Side-chain substitutions in a minibinder against an ABM domain protein

The target is an ABM domain-containing protein from Sphingomonadales. The binder, a helical protein of 78 residues, lies against a site formed mostly by two helical stretches of the target.

Target sequence: MISTIVRFKLAPGETHEEALEEIKKTIPIYQAAAPALIRKAIHLDAEAGVGRSIYLWADRASAEAFFARASEMIKAKTGHAPDVEYLDCDIVVDNQSGDVIFN

Starting binder sequence: SQLERNVATGKKELAILKRKLAEGEGDPKATKQLIFAFEMVIEAFEQNIEIAKTDGSPATVARGEQLIRIFRTVMAMQ

A model of the two together, with the target as the first chain:
Amino acid sequence: MISTIVRFKLAPGETHEEALEEIKKTIPIYQAAAPALIRKAIHLDAEAGVGRSIYLWADRASAEAFFARASEMIKAKTGHAPDVEYLDCDIVVDNQSGDVIFN
Amino acid sequence: SQLERNVATGKKELAILKRKLAEGEGDPKATKQLIFAFEMVIEAFEQNIEIAKTDGSPATVARGEQLIRIFRTVMAMQ
């Protein structure tokens, strides 16, 4: 398993509600990325004008393929090609399933 | 099958969106996002159709049904 973190800027003056409505339109993308995409959490900070997406992936190859295909969308949001932080997951503790995964 | 018909419909919509982007019609950010959504959903349908050739499990069937609902959501975004 591998985690990825993507940091992005909101549009100037974009409210929390406006940013949330735009992000809701991307939900089908992440639902279609299952089962390789295990979980995604999206944090919005409209006061700071920034957001952060934290992904949990089954493997690095799946994460790399996703961001290669997402590059135009991410570039449009951030002004840059995807700058993705890749973090190997040594241990996953999942209290909803009761699983502990050692990688 | 309905999965195959949805793939065909999705590919037609994707071609329209790609033409709009190339011609500068509409909001390019919104158009790029829809293109990516259709690409992801079409690929997921194609994977599910391929898996279903050798695996008719309830999980494979349920995934196909979920993809149909996801596709309706994407179609409604236009």

The site runs from target Glu22 to Ala34 and from Phe66 to Lys77, mixing nonpolar and charged side chains. All structures and outcomes here are computed predictions, and none comes from a binding experiment. Each round makes substitutions in the binder and compares the variant with the reference, the best design so far, which is initially the starting sequence.

Round 1. Phe36, in binder helix 2, lies against target Ile29, Phe66, Arg69, Ala70 and Met73, while Ile70, in helix 3, touches target Pro28 and Gln31. What follows from p.Phe36Glu with p.Ile70Met?

Result: Predicted affinity decreases sharply, and no reliable complex emerges. Placing a carboxylate in a largely nonpolar patch is the likely problem, although the methionine may contribute.

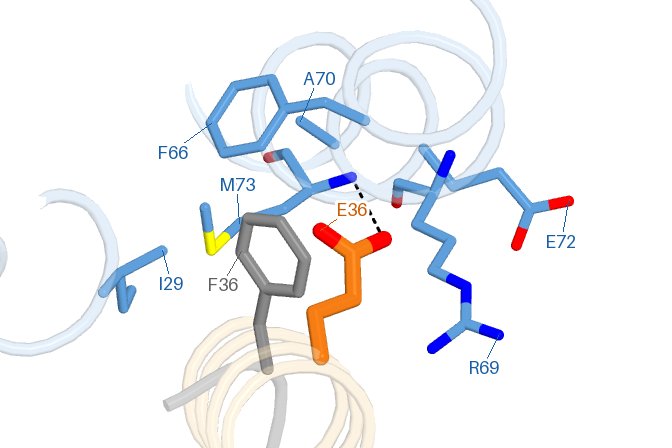
The p.Phe36Glu site with target Ile29, Phe66, Arg69 and Met73, showing the old side chain in gray, the new one in orange and target residues in blue. Throughout, dashed lines are the polar contacts of just the one model drawn; the text counts only contacts that most of the models share.

Round 2. Met40, in helix 2, rests on target Ala33 and Phe66, and Thr60, in helix 3, has no consistent partner. How does p.Met40Gln with p.Thr60Ile fare?

Result: The variant is predicted to bind worse. Gln40 touches target Ile29 and Phe66 and hydrogen-bonds to Arg69, while Ile60 makes no lasting contact. Binder Met77 also loses target Pro28. The new hydrogen bond may not repay the loss of methionine's nonpolar packing.

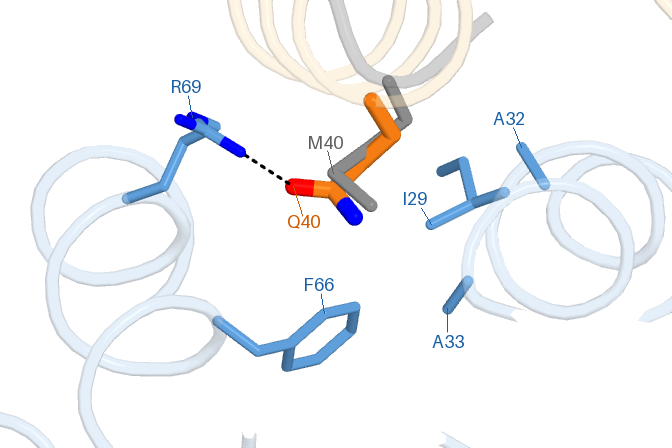
The p.Met40Gln substitution beside target Ile29, Ala33, Phe66 and Arg69.

Round 3. In helix 2, Gln33 contacts target Thr26 and Met73, and Gln47 has no regular contact. What is the effect of p.Gln33Thr with p.Gln47Arg?

Result: The pair is predicted to be tolerated, with no clear gain, so the reference stays. Thr33 trades the old packing for a hydrogen bond to target Lys77, perhaps an even exchange. Arg47 finds no partner.

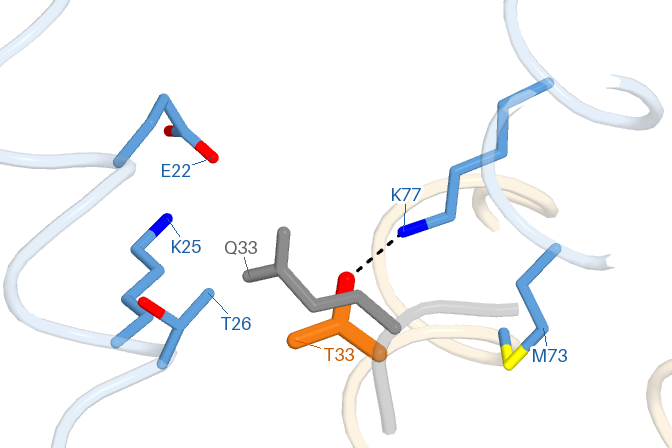
A close view of p.Gln33Thr with target Thr26, Met73 and Lys77.

Round 4. Ala44, in helix 2, sits against target Ala32. What does p.Ala44Pro do?

Result: It is predicted to be severely damaging, and the binder has no dependable placement. Proline lacks the backbone amide hydrogen that a helix needs, so it probably distorts helix 2 at a point of close approach.

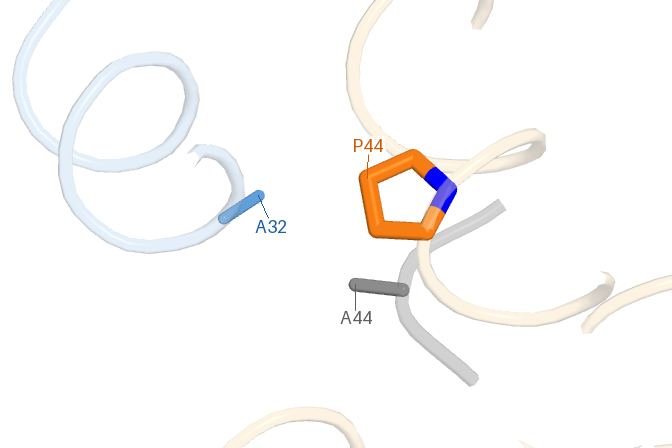
The p.Ala44Pro site and target Ala32.

Round 5. Lys29, in helix 2, leans on target Lys77. Arg63, in helix 3, hydrogen-bonds to the backbone of target Gln31, Ala32 and Ala34 and also rests against Ala34. How does p.Lys29Asp with p.Arg63Ile compare?

Result: It comes out far behind in the prediction, with no trustworthy binding geometry. Arginine suits the exposed carbonyls at the end of a helix, and isoleucine's side chain cannot donate hydrogen bonds to them. That is a plausible cause, but the aspartate's share is unknown.

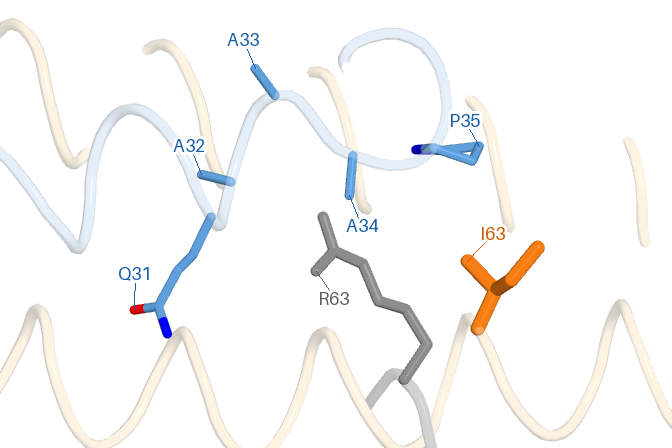
The p.Arg63Ile site near target Gln31, Ala32 and Ala34.

Round 6. Lys32, in helix 2, only grazes target Glu72, while Phe36 fills the patch around target Ile29, Phe66 and Met73. What happens with p.Lys32Phe and p.Phe36Gly?

Result: The pair is predicted to diminish binding greatly, and the complex becomes uncertain. Glycine would leave the patch empty and make the helix more flexible. A ring one turn away apparently does not compensate, and its own effect cannot be separated.

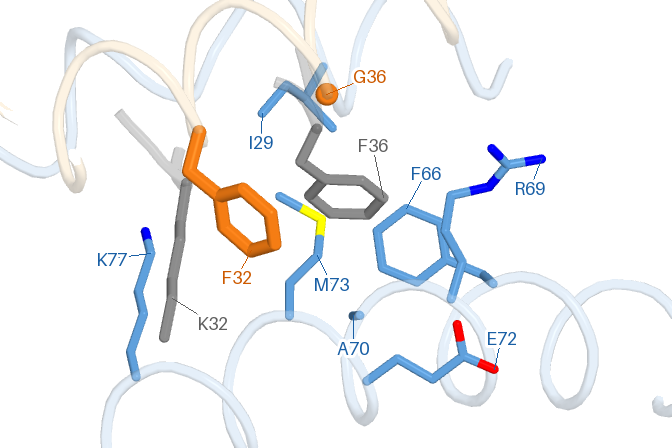
The p.Phe36Gly and p.Lys32Phe sites with target Ile29, Phe66, Glu72 and Met73.

Round 7. Ala37, in helix 2, touches target Ile29, and Arg63 holds the target backbone around Ala32. Where does p.Ala37Met with p.Arg63Gln lead?

Result: Predicted affinity decreases steeply, with no convincing docked arrangement. Glutamine can donate hydrogen bonds but lacks arginine's reach and charge. Methionine may also crowd a space that fits alanine, so either substitution could be responsible.

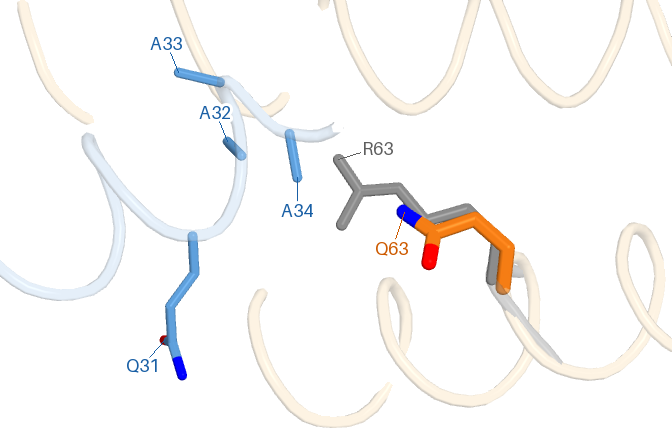
The p.Arg63Gln variant laid onto the earlier design's pose, beside target Gln31, Ala32 and Ala34.

Round 8. Gln33 contacts target Thr26 and Met73, and Met40 contacts target Ala33 and Phe66. What if p.Gln33Thr and p.Met40Gln are combined?

Result: This variant comes out behind in the prediction. Thr33 touches only target Met73, while Gln40 keeps Phe66 and again hydrogen-bonds to Arg69. Since p.Gln33Thr was part of a neutral pair and both variants with p.Met40Gln fall back, position 40 is the likelier cause.

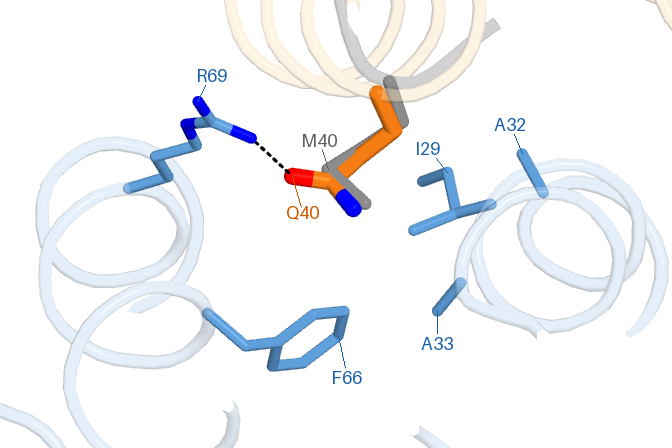
The p.Met40Gln substitution with target Ala33, Phe66 and Arg69.

Round 9. Lys32 brushes target Glu72, and Met77, in helix 3, lies on target Lys25 and Pro28. What comes of p.Lys32Ile with p.Met77Gln?

Result: The pair is predicted to boost binding, and both substitutions enter the reference. Ile32 packs against target Met73, plausibly extending the nonpolar contact around binder Phe36. Gln77 gives up target Pro28 but stays against Lys25 and hydrogen-bonds to its backbone. Either change, or both, could supply the gain.

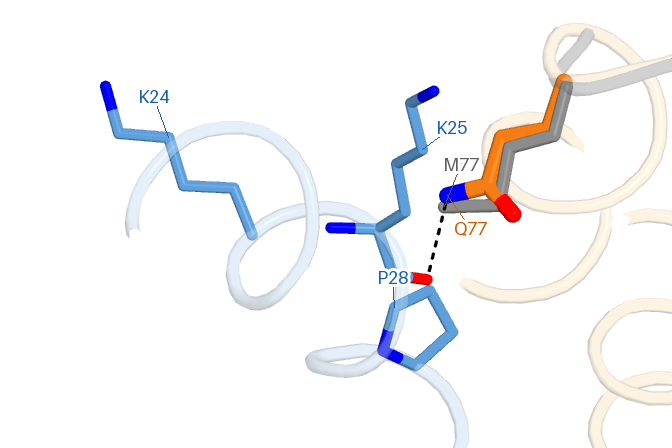
A close view of p.Met77Gln with target Lys25 and Pro28.

Round 10. Leu21, in helix 1, makes no sustained contact with the target. What is expected of p.Leu21Lys?

Result: Predicted affinity increases, and this variant becomes the reference. Lys21 forms a salt bridge with target Glu72, the likely source of the gain, since a long, positive side chain can reach an acid that leucine cannot pair with. Elsewhere, binder Gln33 gains target Lys25 and Met40 gains target Ala32, while Gln77 stops packing against Lys25.

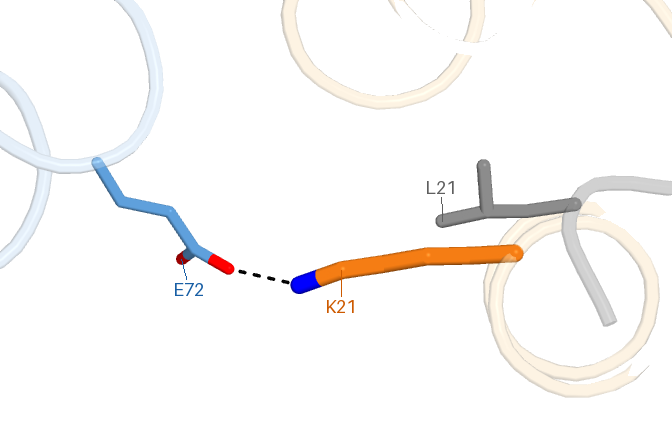
The p.Leu21Lys substitution and target Glu72.

Round 11. Met40 now covers target Ala32, Ala33 and Phe66. How does p.Met40Ala perform?

Result: It is predicted to diminish binding. Ala40 only skims target Ile29 and Ala32, and binder Gln33 loses target Lys25. This single substitution shows that Met40 matters in the prediction, probably because its length lets it fill the nonpolar space beside Phe66.

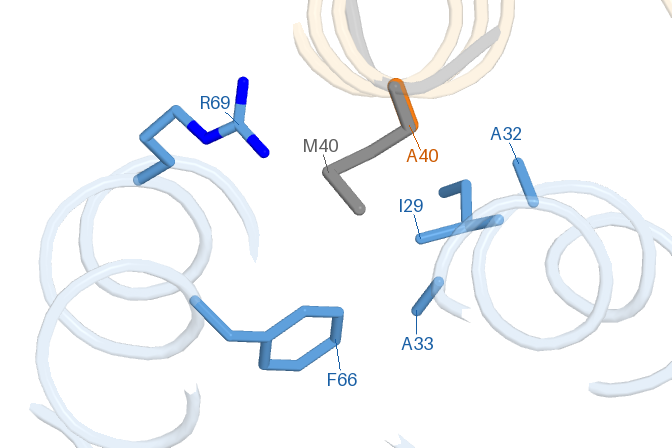
The p.Met40Ala substitution among target Ile29, Ala32, Ala33 and Phe66.

Round 12. In the current reference, Ile32 touches target Glu72, Met73 and Ala76, and Ile70 touches target Pro28 and Gln31. What do p.Ile32Glu and p.Ile70Phe do together?

Result: The variant is predicted to bind much worse. Glu32 keeps only target Met73, and Phe70 leaves Pro28 to lie on target Gln31 and Ala32. Binder Gln77 regains its packing on target Lys25, but Gln33 loses that residue and Met40 loses target Ala32. Repulsion from target Glu72 and an oversized ring at position 70 are both reasonable suspects.

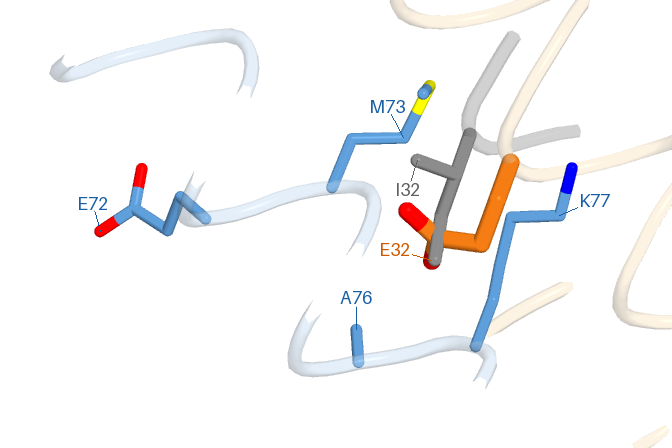
The p.Ile32Glu substitution near target Glu72, Met73 and Ala76.

Round 13. Lys21 pairs with target Glu72, and Met40 spans target Ala32, Ala33 and Phe66. What is the outcome of p.Lys21Gln with p.Met40Gly?

Result: The pair is predicted to be highly damaging. Gln21 has no stable partner, Gly40 makes only glancing contact with target Ala32 and Arg69, and binder Gln33 loses target Lys25. The drop exceeds that for p.Met40Ala, perhaps because the salt bridge also goes and glycine weakens the helix.

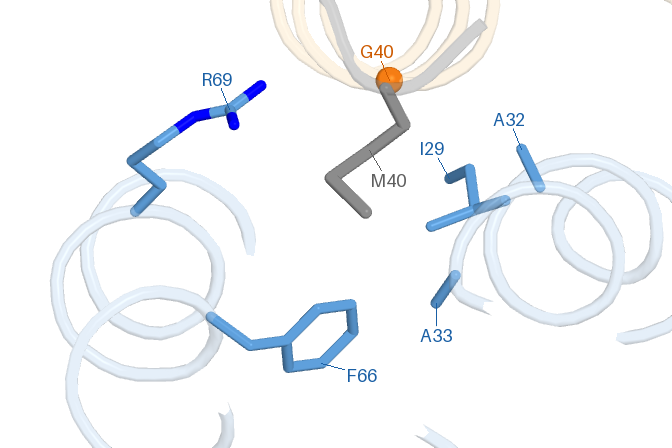
The p.Met40Gly site with target Ala32, Phe66 and Arg69.

Round 14. Ala44 still meets target Ala32. How does p.Ala44Trp fare?

Result: Predicted affinity decreases drastically, and no credible complex forms. Tryptophan is probably too bulky for a gap that fits a methyl group. Together with the proline variant, this suggests that position 44 needs a small residue that favors a helix.

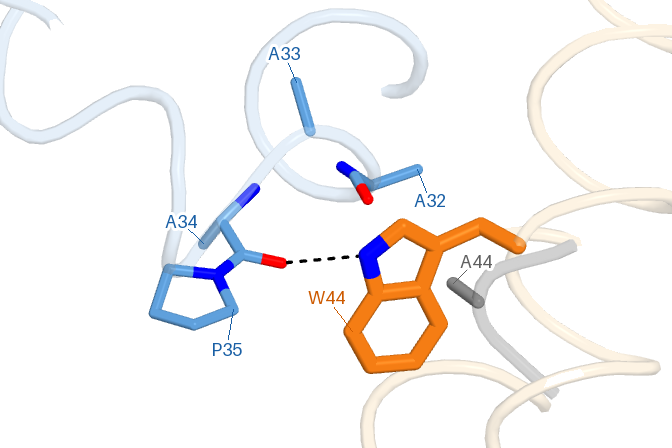
The p.Ala44Trp site beside target Ala32, Ala33 and Ala34.

Round 15. Lys29 lies against target Lys77, and Ile70 against target Pro28 and Gln31. What follows from p.Lys29Ala with p.Ile70Val?

Result: The pair is predicted to be advantageous, and both substitutions join the reference. Ala29 touches target Ala76 as well as Lys77, Val70 keeps isoleucine's partners, and binder Gln77 packs against target Lys25 again. Removing a positive charge beside target Lys77 may help, as may a snugger fit at position 70, but neither is tested alone.

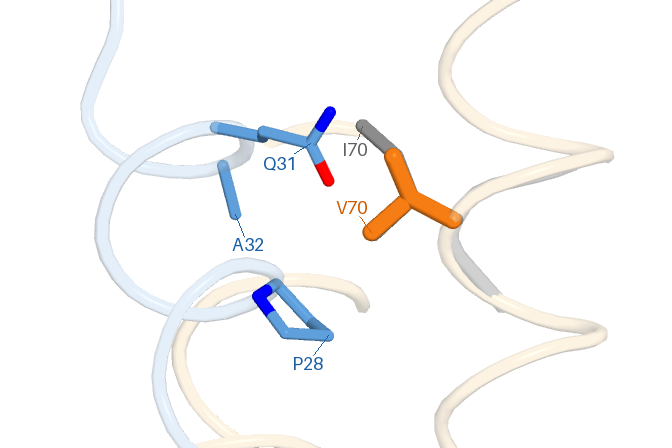
A close view of p.Ile70Val with target Pro28 and Gln31.

Round 16. Glu39, in helix 2, forms a salt bridge with target Arg69. What does p.Glu39Thr change?

Result: The variant is predicted to bind about as well, and the reference is kept. Thr39 scarcely reaches target Arg69, and binder Ala29 loses target Lys77. The contacts do not explain why this costs so little, although binder Glu43 also pairs with Arg69 and may suffice.

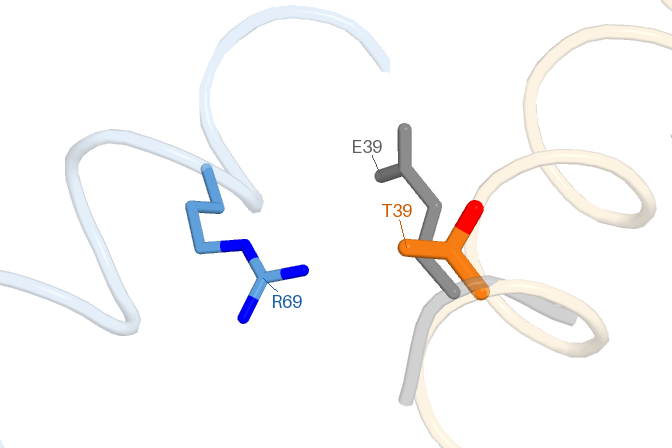
The p.Glu39Thr substitution and target Arg69.

The best design overall is the one from round 15, carrying p.Leu21Lys, p.Lys29Ala, p.Lys32Ile, p.Ile70Val and p.Met77Gln. It is predicted to bind far better than the starting design, and its interface is modelled with confidence.

Final binder sequence: SQLERNVATGKKELAILKRKKAEGEGDPAATIQLIFAFEMVIEAFEQNIEIAKTDGSPATVARGEQLIRVFRTVMAQQ

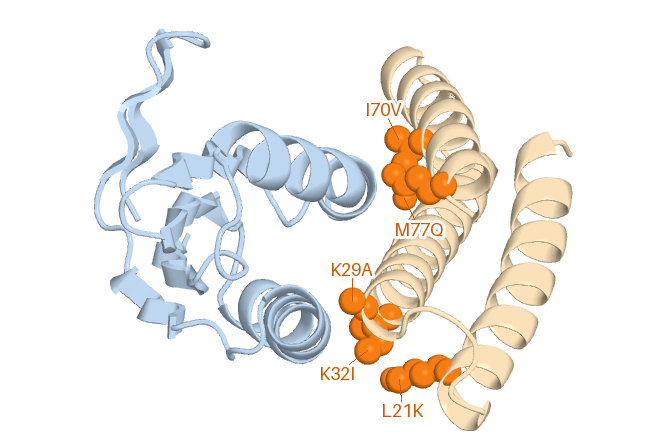
The whole final complex, with the target in pale blue, the binder in pale orange and side chains that differ from the start as orange spheres.

Against this target, the predictions favor a nonpolar core on binder helix 2. Phe36 covers the patch around target Ile29, Phe66 and Met73, with a long, nonpolar Met40 and an aliphatic Ile32 on either side. Small residues appear to suit the close approaches, with alanine at binder positions 29, 37 and 44. On helix 3, Val70, Thr73 and Val74 offer compact side chains to target Pro28.

Around this core, the predictions favor Lys21 opposite target Glu72, and the best design retains Arg63 against the target backbone from Gln31 to Ala34 and places Gln77 against that of target Lys25. Binder positions 33 and 39 appear to accept threonine. The clearest things to avoid are shrinking Met40 and putting proline or a bulky ring at position 44. On the evidence of paired substitutions only, the predictions also disfavor replacing Phe36 or Arg63, glutamine at position 40, an acid at position 32 and an aromatic ring at position 70.